Client: The target is a bacterial putative GTP cyclohydrolase 1 type 2.

Target sequence: MYKLVFFVPESHKELVKEAIFNAGAGQFDGYEFCSWETLGTGQFRPLSGSQPFIGESGKIEQVNEYRVETICTNDTIKAAVSALKLAHPYEEPAYQYWLVNQEDF

Starting minibinder: RNYTAEEIERKLGSVRILLIPRLPRLTIIAKKNGKVWIFVVEGYTEDEDLYEVVSKVLIDNGVLTKEEIEEYFSQ

Computed backbone of the complex, before any changes:
């Protein structure tokens, strides 16, 4: 099972969530559309030659954005990431996924 | 004619076609001019013509015209 985490502006948060849930993310036991989120401050500095969605090259930018996390099975993670990339407003969205244990011993 | 999801995605460019493994459900995510649509087709089975189902959803909801779809597939 995978944990999937991504970062998204408020304007697209519900859209991206809907996309990944309808791709199979957030299914656990008798529940679906399972996620957790927190509002925070994202920080970055675009490098020379980038085409940033917001900000300008060489300047540190800070933006309000959500950190959203959910779970995926091995057979849904690829579809969920594909859905995430399509629905996300950024061309290169920040996301990570990693294996987690959920079994009792 | 049986186009695969991958073939349809490649032809249309800005569409993802997702099958939910445990449910008879087809998800179509389309992006055009920065706008995103998410369509869920309940009751979809692999016996159905995927091209026909996807095309109908996109046309009926005004995402692409029939002519635009035919143009993509003629290339």
């Amino acid at each position: 099972m995978y944990k999937l985490v991504f970062f998204v502006p408020e304007s697209h948060k519900e859209l991206v969530k809907e996309a990944i849930f309808n791709a199979g993310a957030g299914q656990f036991d008798g529940y679906e559309f399972c996620s957790w989120e927190t509002l925070g401050t994202g920080q970055f500095r675009p490098l020379s030659g980038s085409q940033p969605f917001i900000g300008e090259s060489g300047k540190i930018e800070q933006v309000n954005e959500y950190r959203v996390e959910t779970i995926c099975t091995n057979d849904t993670i690829k579809a969920a990431v594909s859905a995430l990339k399509l629905a996300h407003p950024y061309e290169e969205p920040a996301y990570q996924y990693w294996l987690v244990n959920q079994e009792d011993f | 004619r049986n186009y695969t999801a991958e073939e349809i995605e490649r032809k249309l460019g800005s569409v993802r076609i997702l099958l939910i493994p445990r449910l008879p459900r087809l998800t179509i995510i389309a992006k055009k001019n920065g706008k995103v649509w998410i369509f869920v087709v309940e009751g979809y089975t692999e016996d159905e013509d995927l091209y026909e189902v996807v095309s109908k959803v996109l046309i009926d909801n005004g995402v692409l015209t029939k002519e635009e779809i035919e143009e993509y597939f003629s290339q």

Consultant: The structures and binding effects we discuss are computed predictions, not experimental findings.

Client: What does S14V+I38H do to the binder?

Consultant: S14, in a loop, grazes target L86, while I38 on strand 3 rests against target E18, A19 and N22. The pair is predicted to weaken binding, so the starting design remains our template. The mutant has no reliable pose. Polar histidine may suit that helical surface less well than isoleucine, but either replacement could be responsible.

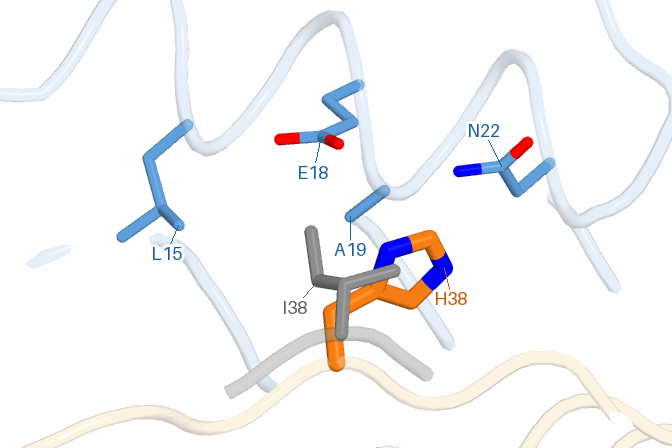
I38H near target L15, E18, A19 and N22, with the old side chain gray, the new one orange and target residues blue. Only one of the repeated predictions is pictured each time, with dashes for its possible hydrogen bonds; the discussion ignores those that don't recur across predictions.

Client: And T27F+I38L?

Consultant: T27, on strand 2, lies against target N22 and hydrogen-bonds to its backbone; I38 also touches N22. These replacements are predicted to weaken binding and are dropped. No convincing complex emerges. Phenylalanine's bulk or leucine's different branching might disturb the fit around N22.

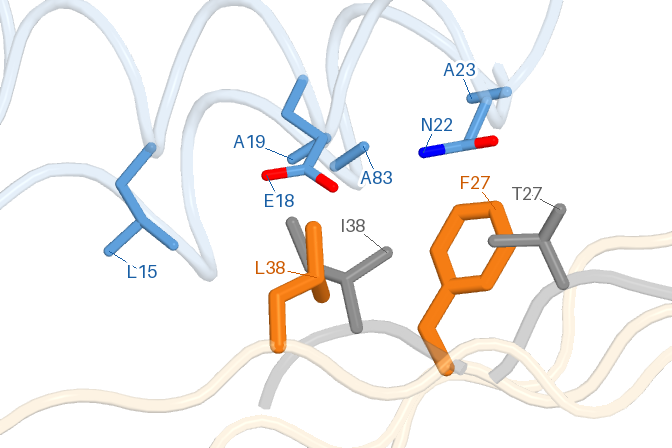
T27F+I38L with target E18, A19, N22 and A23 among the neighbours.

Client: What about N33D?

Consultant: N33 sits in a loop with no lasting target contact. Predicted binding is essentially unchanged, and the template stays. Aspartate finds no steady partner either, which probably explains why its charge matters little.

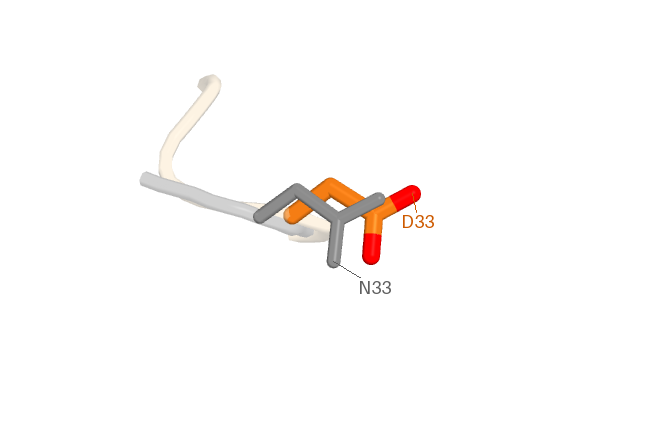
N33D, with no target residue close enough to draw.

Client: How does I20M+I29W fare?

Consultant: I20 on strand 1 touches target A23, and I29 on strand 2 nestles among target A19, A83 and L86. This mutant is predicted to weaken binding and is set aside. Its placement is uncertain. Tryptophan may be too large for that hydrophobic patch, although methionine's effect cannot be separated out.

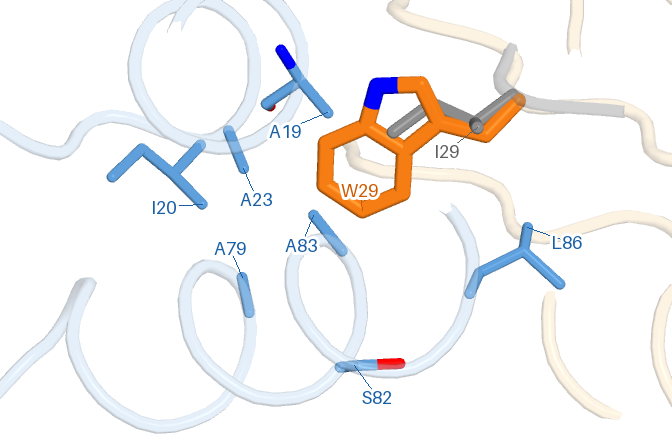
I29W laid onto the earlier pose, near target A19, A23, A83 and L86.

Client: What happens with R25V?

Consultant: R25, on strand 2, forms a salt bridge with target E32. Valine is predicted to weaken binding, so arginine stays. There is no dependable pose to inspect. Losing the charge pairing is one possible cause, as is a change in how the strand sits.

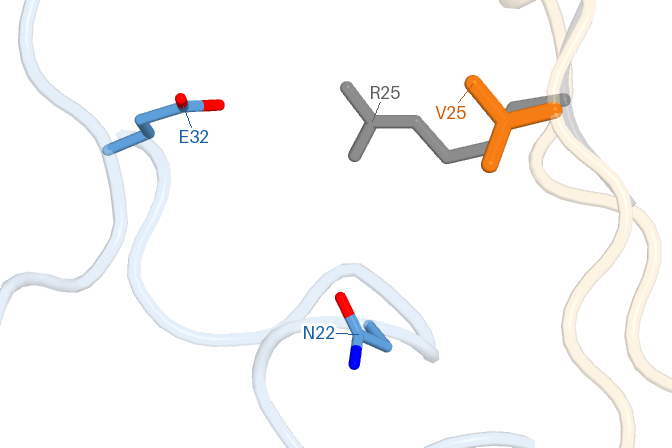
R25V with target N22 and E32.

Client: And R16Q+K31I?

Consultant: R16 on strand 1 hydrogen-bonds to target S82, and K31 on strand 2 to the backbone of target L86; both also lean on L86. Together the replacements are predicted to weaken binding, and neither is kept. The new contacts are unclear. Isoleucine's side chain cannot donate a hydrogen bond, and both positions lose positive charge, so either could contribute.

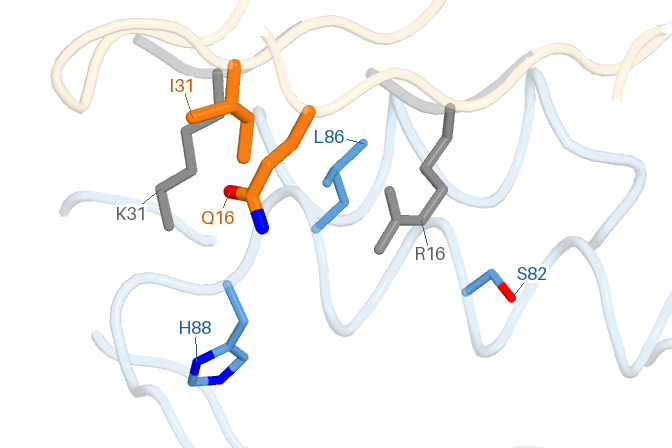
R16Q+K31I with target S82, L86 and H88.

Client: What does A30F do?

Consultant: A30, on strand 2, only brushes target L86. Binding is predicted to stay about level, leaving the template as it is. F30 makes no steady contact, though binder I20 picks up target N22. The ring presumably lies outside the interface.

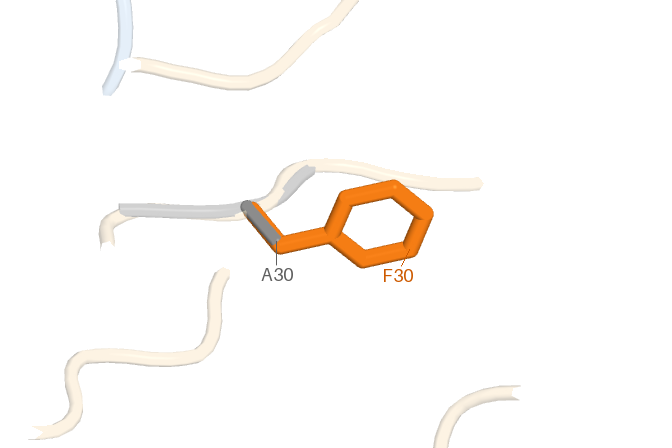
A30F, with no target residue within drawing range.

Client: And S14L?

Consultant: S14 is the loop residue that skims target L86. Leucine makes no appreciable difference to predicted binding and is not adopted. It has no persistent target contact, so its extra hydrophobic surface apparently goes unused.

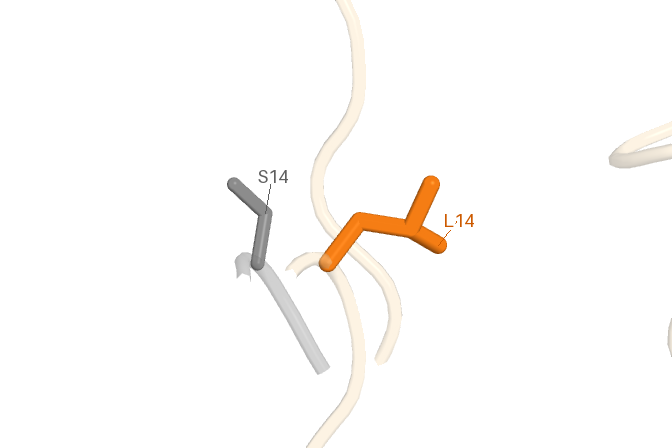
S14L, with no target residue near enough to show.

Client: How about P24K+A30V?

Consultant: P24 is in a loop without a steady target partner, and A30 lightly touches target L86. The combination is predicted to strengthen binding and becomes the template. K24 still has no partner and V30 still only grazes L86, but binder L23 now meets target Q27. Removing proline might let the loop settle differently, though neither replacement can be credited alone.

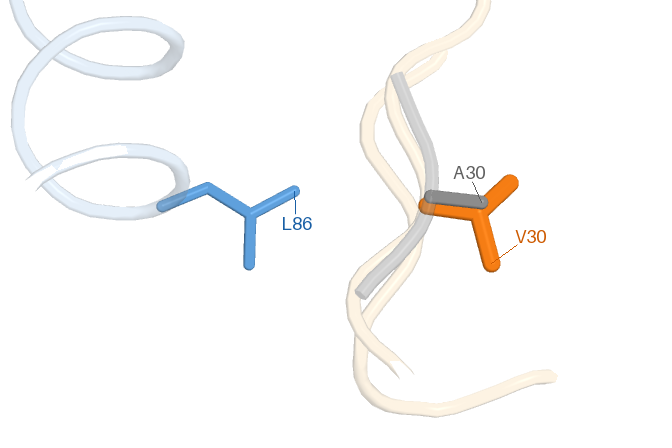
A30V beside target L86.

Client: What does T27F do alone on this template?

Consultant: T27 holds the hydrogen bond to the backbone of target N22. Phenylalanine is predicted to weaken binding greatly and is rejected. No trustworthy pose remains. With this replacement isolated, the likely reading is that a large ring cannot fit where the strand runs close to the target helix.

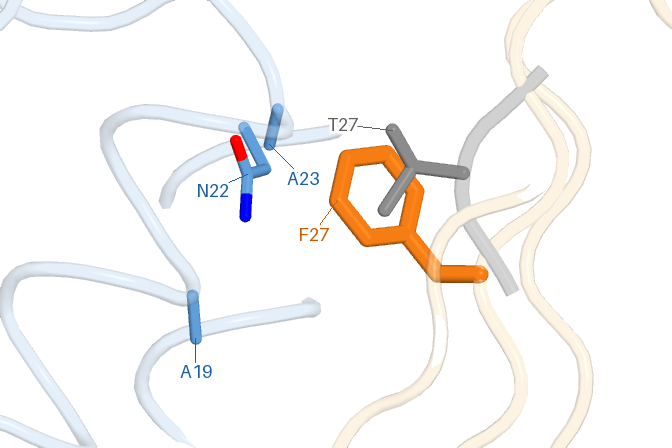
T27F with target A19, N22 and A23.

Client: And R16V+T27H?

Consultant: R16 contacts target S82 and L86, while T27 bonds to target N22. This mutant is predicted to weaken binding sharply, so the template stands. It cannot be placed with confidence. Histidine can hydrogen-bond, but its ring may crowd the site much as phenylalanine would; losing R16 could also matter.

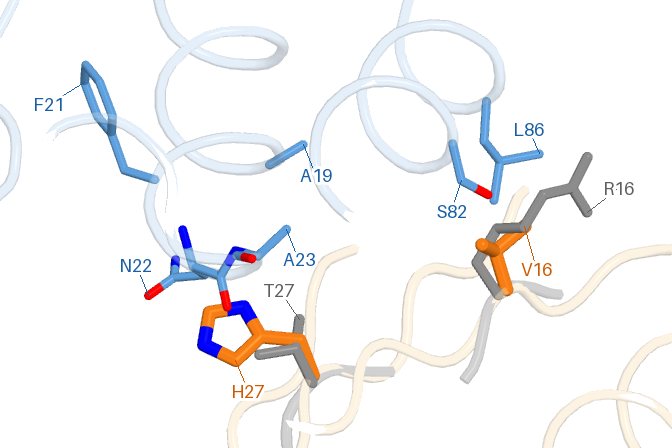
R16V+T27H laid onto the earlier pose, near target N22, A23, S82 and L86.

Client: What about I29L?

Consultant: I29 occupies the patch formed by target A19, A83 and L86. Leucine is predicted to strengthen binding and joins the template. It touches A83 and L86. Elsewhere, binder R22 gains target D75, while binder R25 loses its salt bridge and binder V36 loses target A87. Moving the side-chain branch outward may ease the fit, but these mixed changes give no clear explanation. The salt bridge, at least, appears dispensable here.

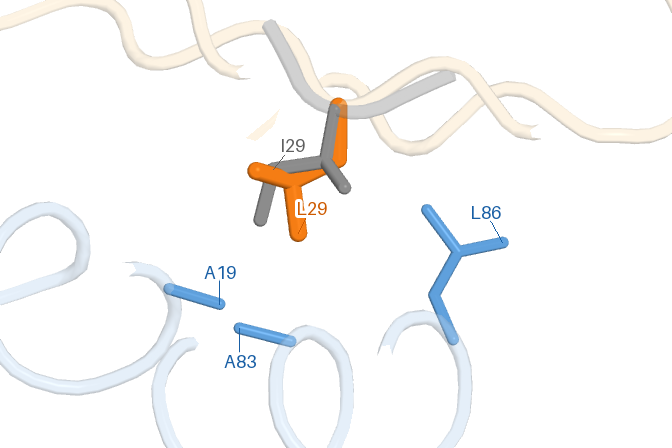
I29L among target A19, A83 and L86.

Client: And E9K?

Consultant: E9, in helix 1, has no steady contact with the target. The charge reversal is predicted to strengthen binding greatly, and this mutant becomes the template. K9 has no steady contact either. However, binder K31 adds a hydrogen bond to the backbone of target H88, binder L18 trades target A79 for S82, and binder I20 takes up A79. Binder R22 loses target T73 and D75. Long-range electrostatics or a small adjustment of the fold might be responsible; direct contacts at position 9 do not explain it.

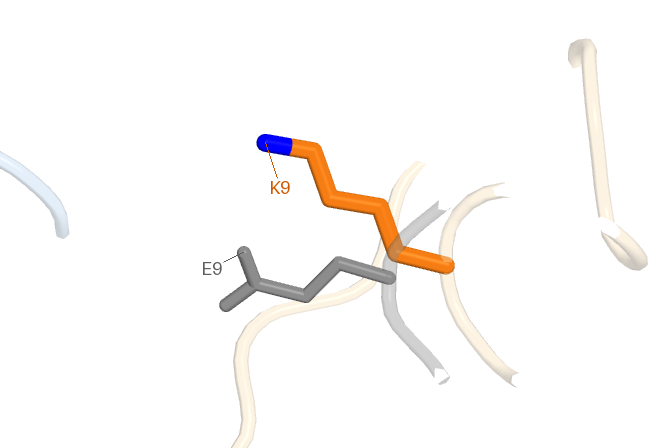
E9K, with no target residue close enough to appear.

Client: What happens with K31D?

Consultant: K31 now hydrogen-bonds to the backbones of target L86 and H88 and lies along L86. Aspartate is predicted to weaken binding severely, so lysine stays. D31 still touches L86, but both bonds vanish and the pose shifts. Backbone carbonyls at a helix end generally welcome a positive donor, so a short, negative side chain is probably a poor match.

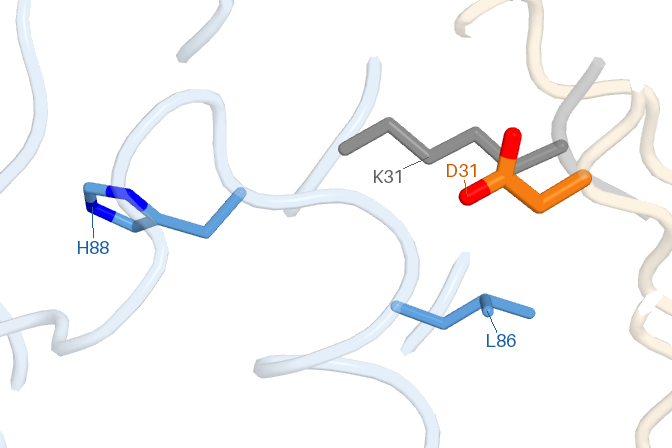
K31D with target L86 and H88.

Client: And K31R?

Consultant: This replaces the same lysine, bonded to target L86 and H88. Predicted binding is about the same, and the template keeps K31. Arginine preserves both bonds and the packing, although binder V36 loses touch with L86. That suggests either long, positive donor can serve.

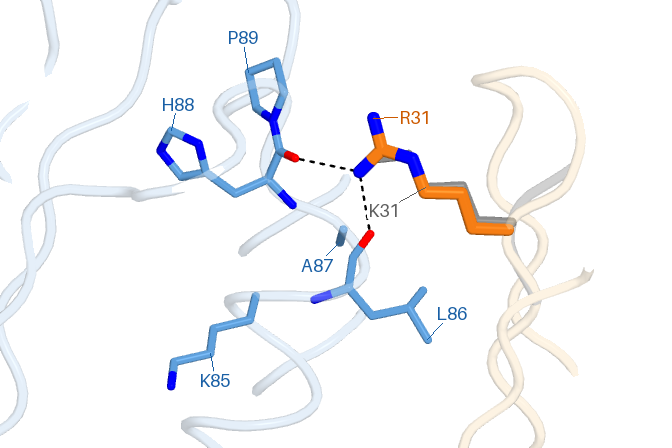
K31R beside target K85, L86, A87, H88 and P89.

Client: How does L18S+V40Q fare?

Consultant: L18 on strand 1 covers target S82 and A83, and V40 on strand 3 rests on target N22. The pair is predicted to weaken binding substantially and is discarded. S18 hydrogen-bonds to S82 but leaves A83; Q40 touches N22 and hydrogen-bonds to it. Polar groups must shed water to make such bonds, so these may not repay the lost hydrophobic packing.

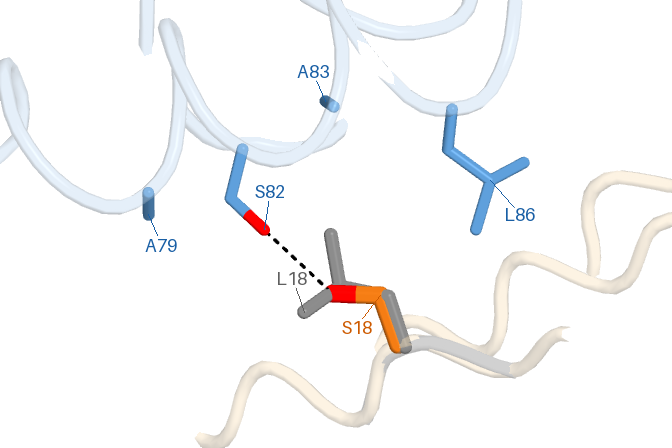
L18S with target A79, S82, A83 and L86.

Client: What about I17L+T27F?

Consultant: I17 on strand 1 just grazes target L86, and T27 bonds to target N22. These replacements are predicted to weaken binding by a wide margin, and the template is retained. No credible pose appears. T27F was damaging alone, making it the likelier cause.

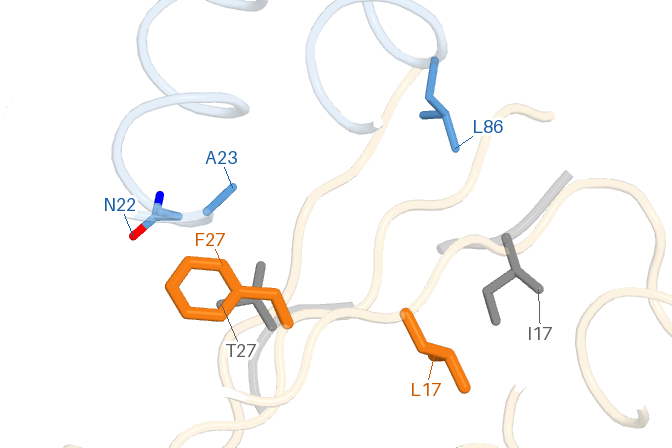
I17L+T27F laid onto the earlier pose, with target N22, A23 and L86.

Client: And I20L+T27S?

Consultant: I20 spans target A23 and A79, near T27 on target N22. The mutant is predicted to weaken binding greatly and is not carried forward. S27 keeps the backbone bond and N22 contact, but L20 reaches only A23. Binder V40 loses N22, while binder L18 gains target L86. Both replacements remove branching next to the backbone, which may loosen packing or make the strands less stable. Their separate effects are unknown.

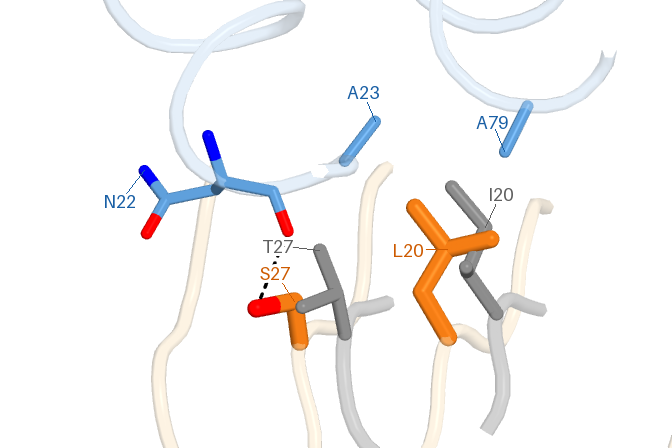
I20L+T27S with target N22, A23 and A79.

Client: What does R16Y+R22T do?

Consultant: In this template R16 only skims target K85, L86 and E91, while R22, also on strand 1, lies against target T76. The pair is predicted to weaken binding markedly, so both arginines stay. Y16 touches and hydrogen-bonds to target S82, and T22 has no steady partner. Binder L18 moves from target S82 and A83 to A23 and A79, binder I20 loses A79, and the salt bridge from binder R25 returns. The rearranged packing or reduced positive charge may outweigh the new bonds.

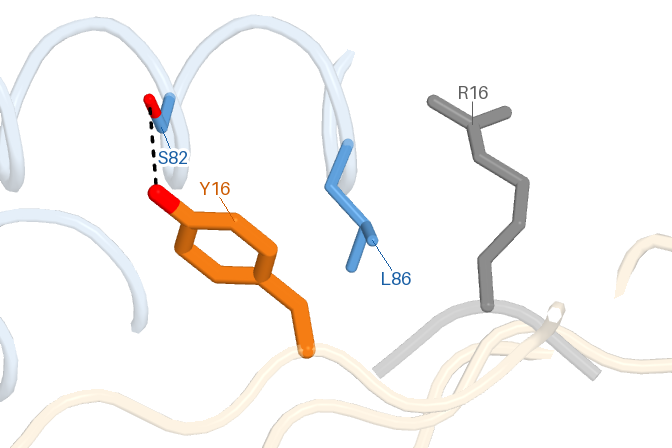
R16Y with target S82 and L86, the old binder laid onto the new pose.

Client: Which design comes out best overall?

Consultant: The template carrying E9K+P24K+I29L+A30V. Together these are predicted to strengthen binding greatly over the start, with a confidently modelled interface.

Final sequence: RNYTAEEIKRKLGSVRILLIPRLKRLTILVKKNGKVWIFVVEGYTEDEDLYEVVSKVLIDNGVLTKEEIEEYFSQ

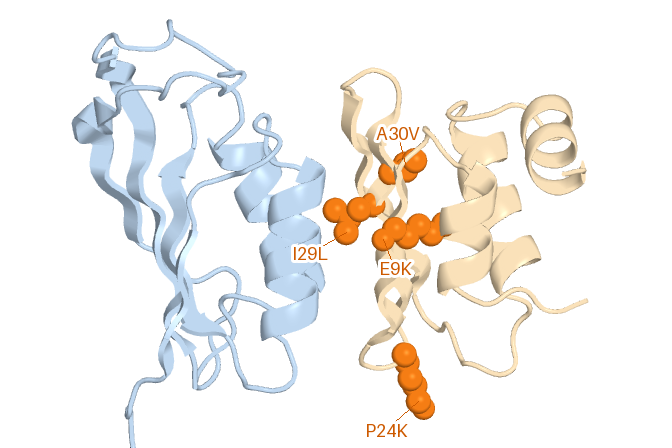
The final complex, with the target pale blue, the binder pale orange and the side chains of E9K+P24K+I29L+A30V as orange spheres.

Client: So what does this target want from a binder?

Consultant: The predictions favor a sheet that lays medium-sized aliphatic side chains against the target's helices. Binder L29 covers target A19, A83 and L86, while binder L18 and I20 cover target S82, A83, A23 and A79. Strand 3 extends that surface, with V36 on target L15, L86 and A87, I38 on target E18 and A19, and V40 on target N22.

They also favor hydrogen bonds to the target backbone: compact threonine at binder position 27 for N22, and lysine or arginine at 31 for L86 and H88. Away from the main contacts, lysine at 9 and the P24K+A30V pair improve predicted binding for less certain reasons.

The clearest things to avoid in the binder are phenylalanine at 27, aspartate at 31 and valine at 25. Paired replacements also cast doubt on tryptophan at 29, polar residues at 18, 38 or 40, and removing the arginines of strand 1. In these models, an extra hydrogen bond is no assurance of tighter binding when the surrounding packing is disturbed.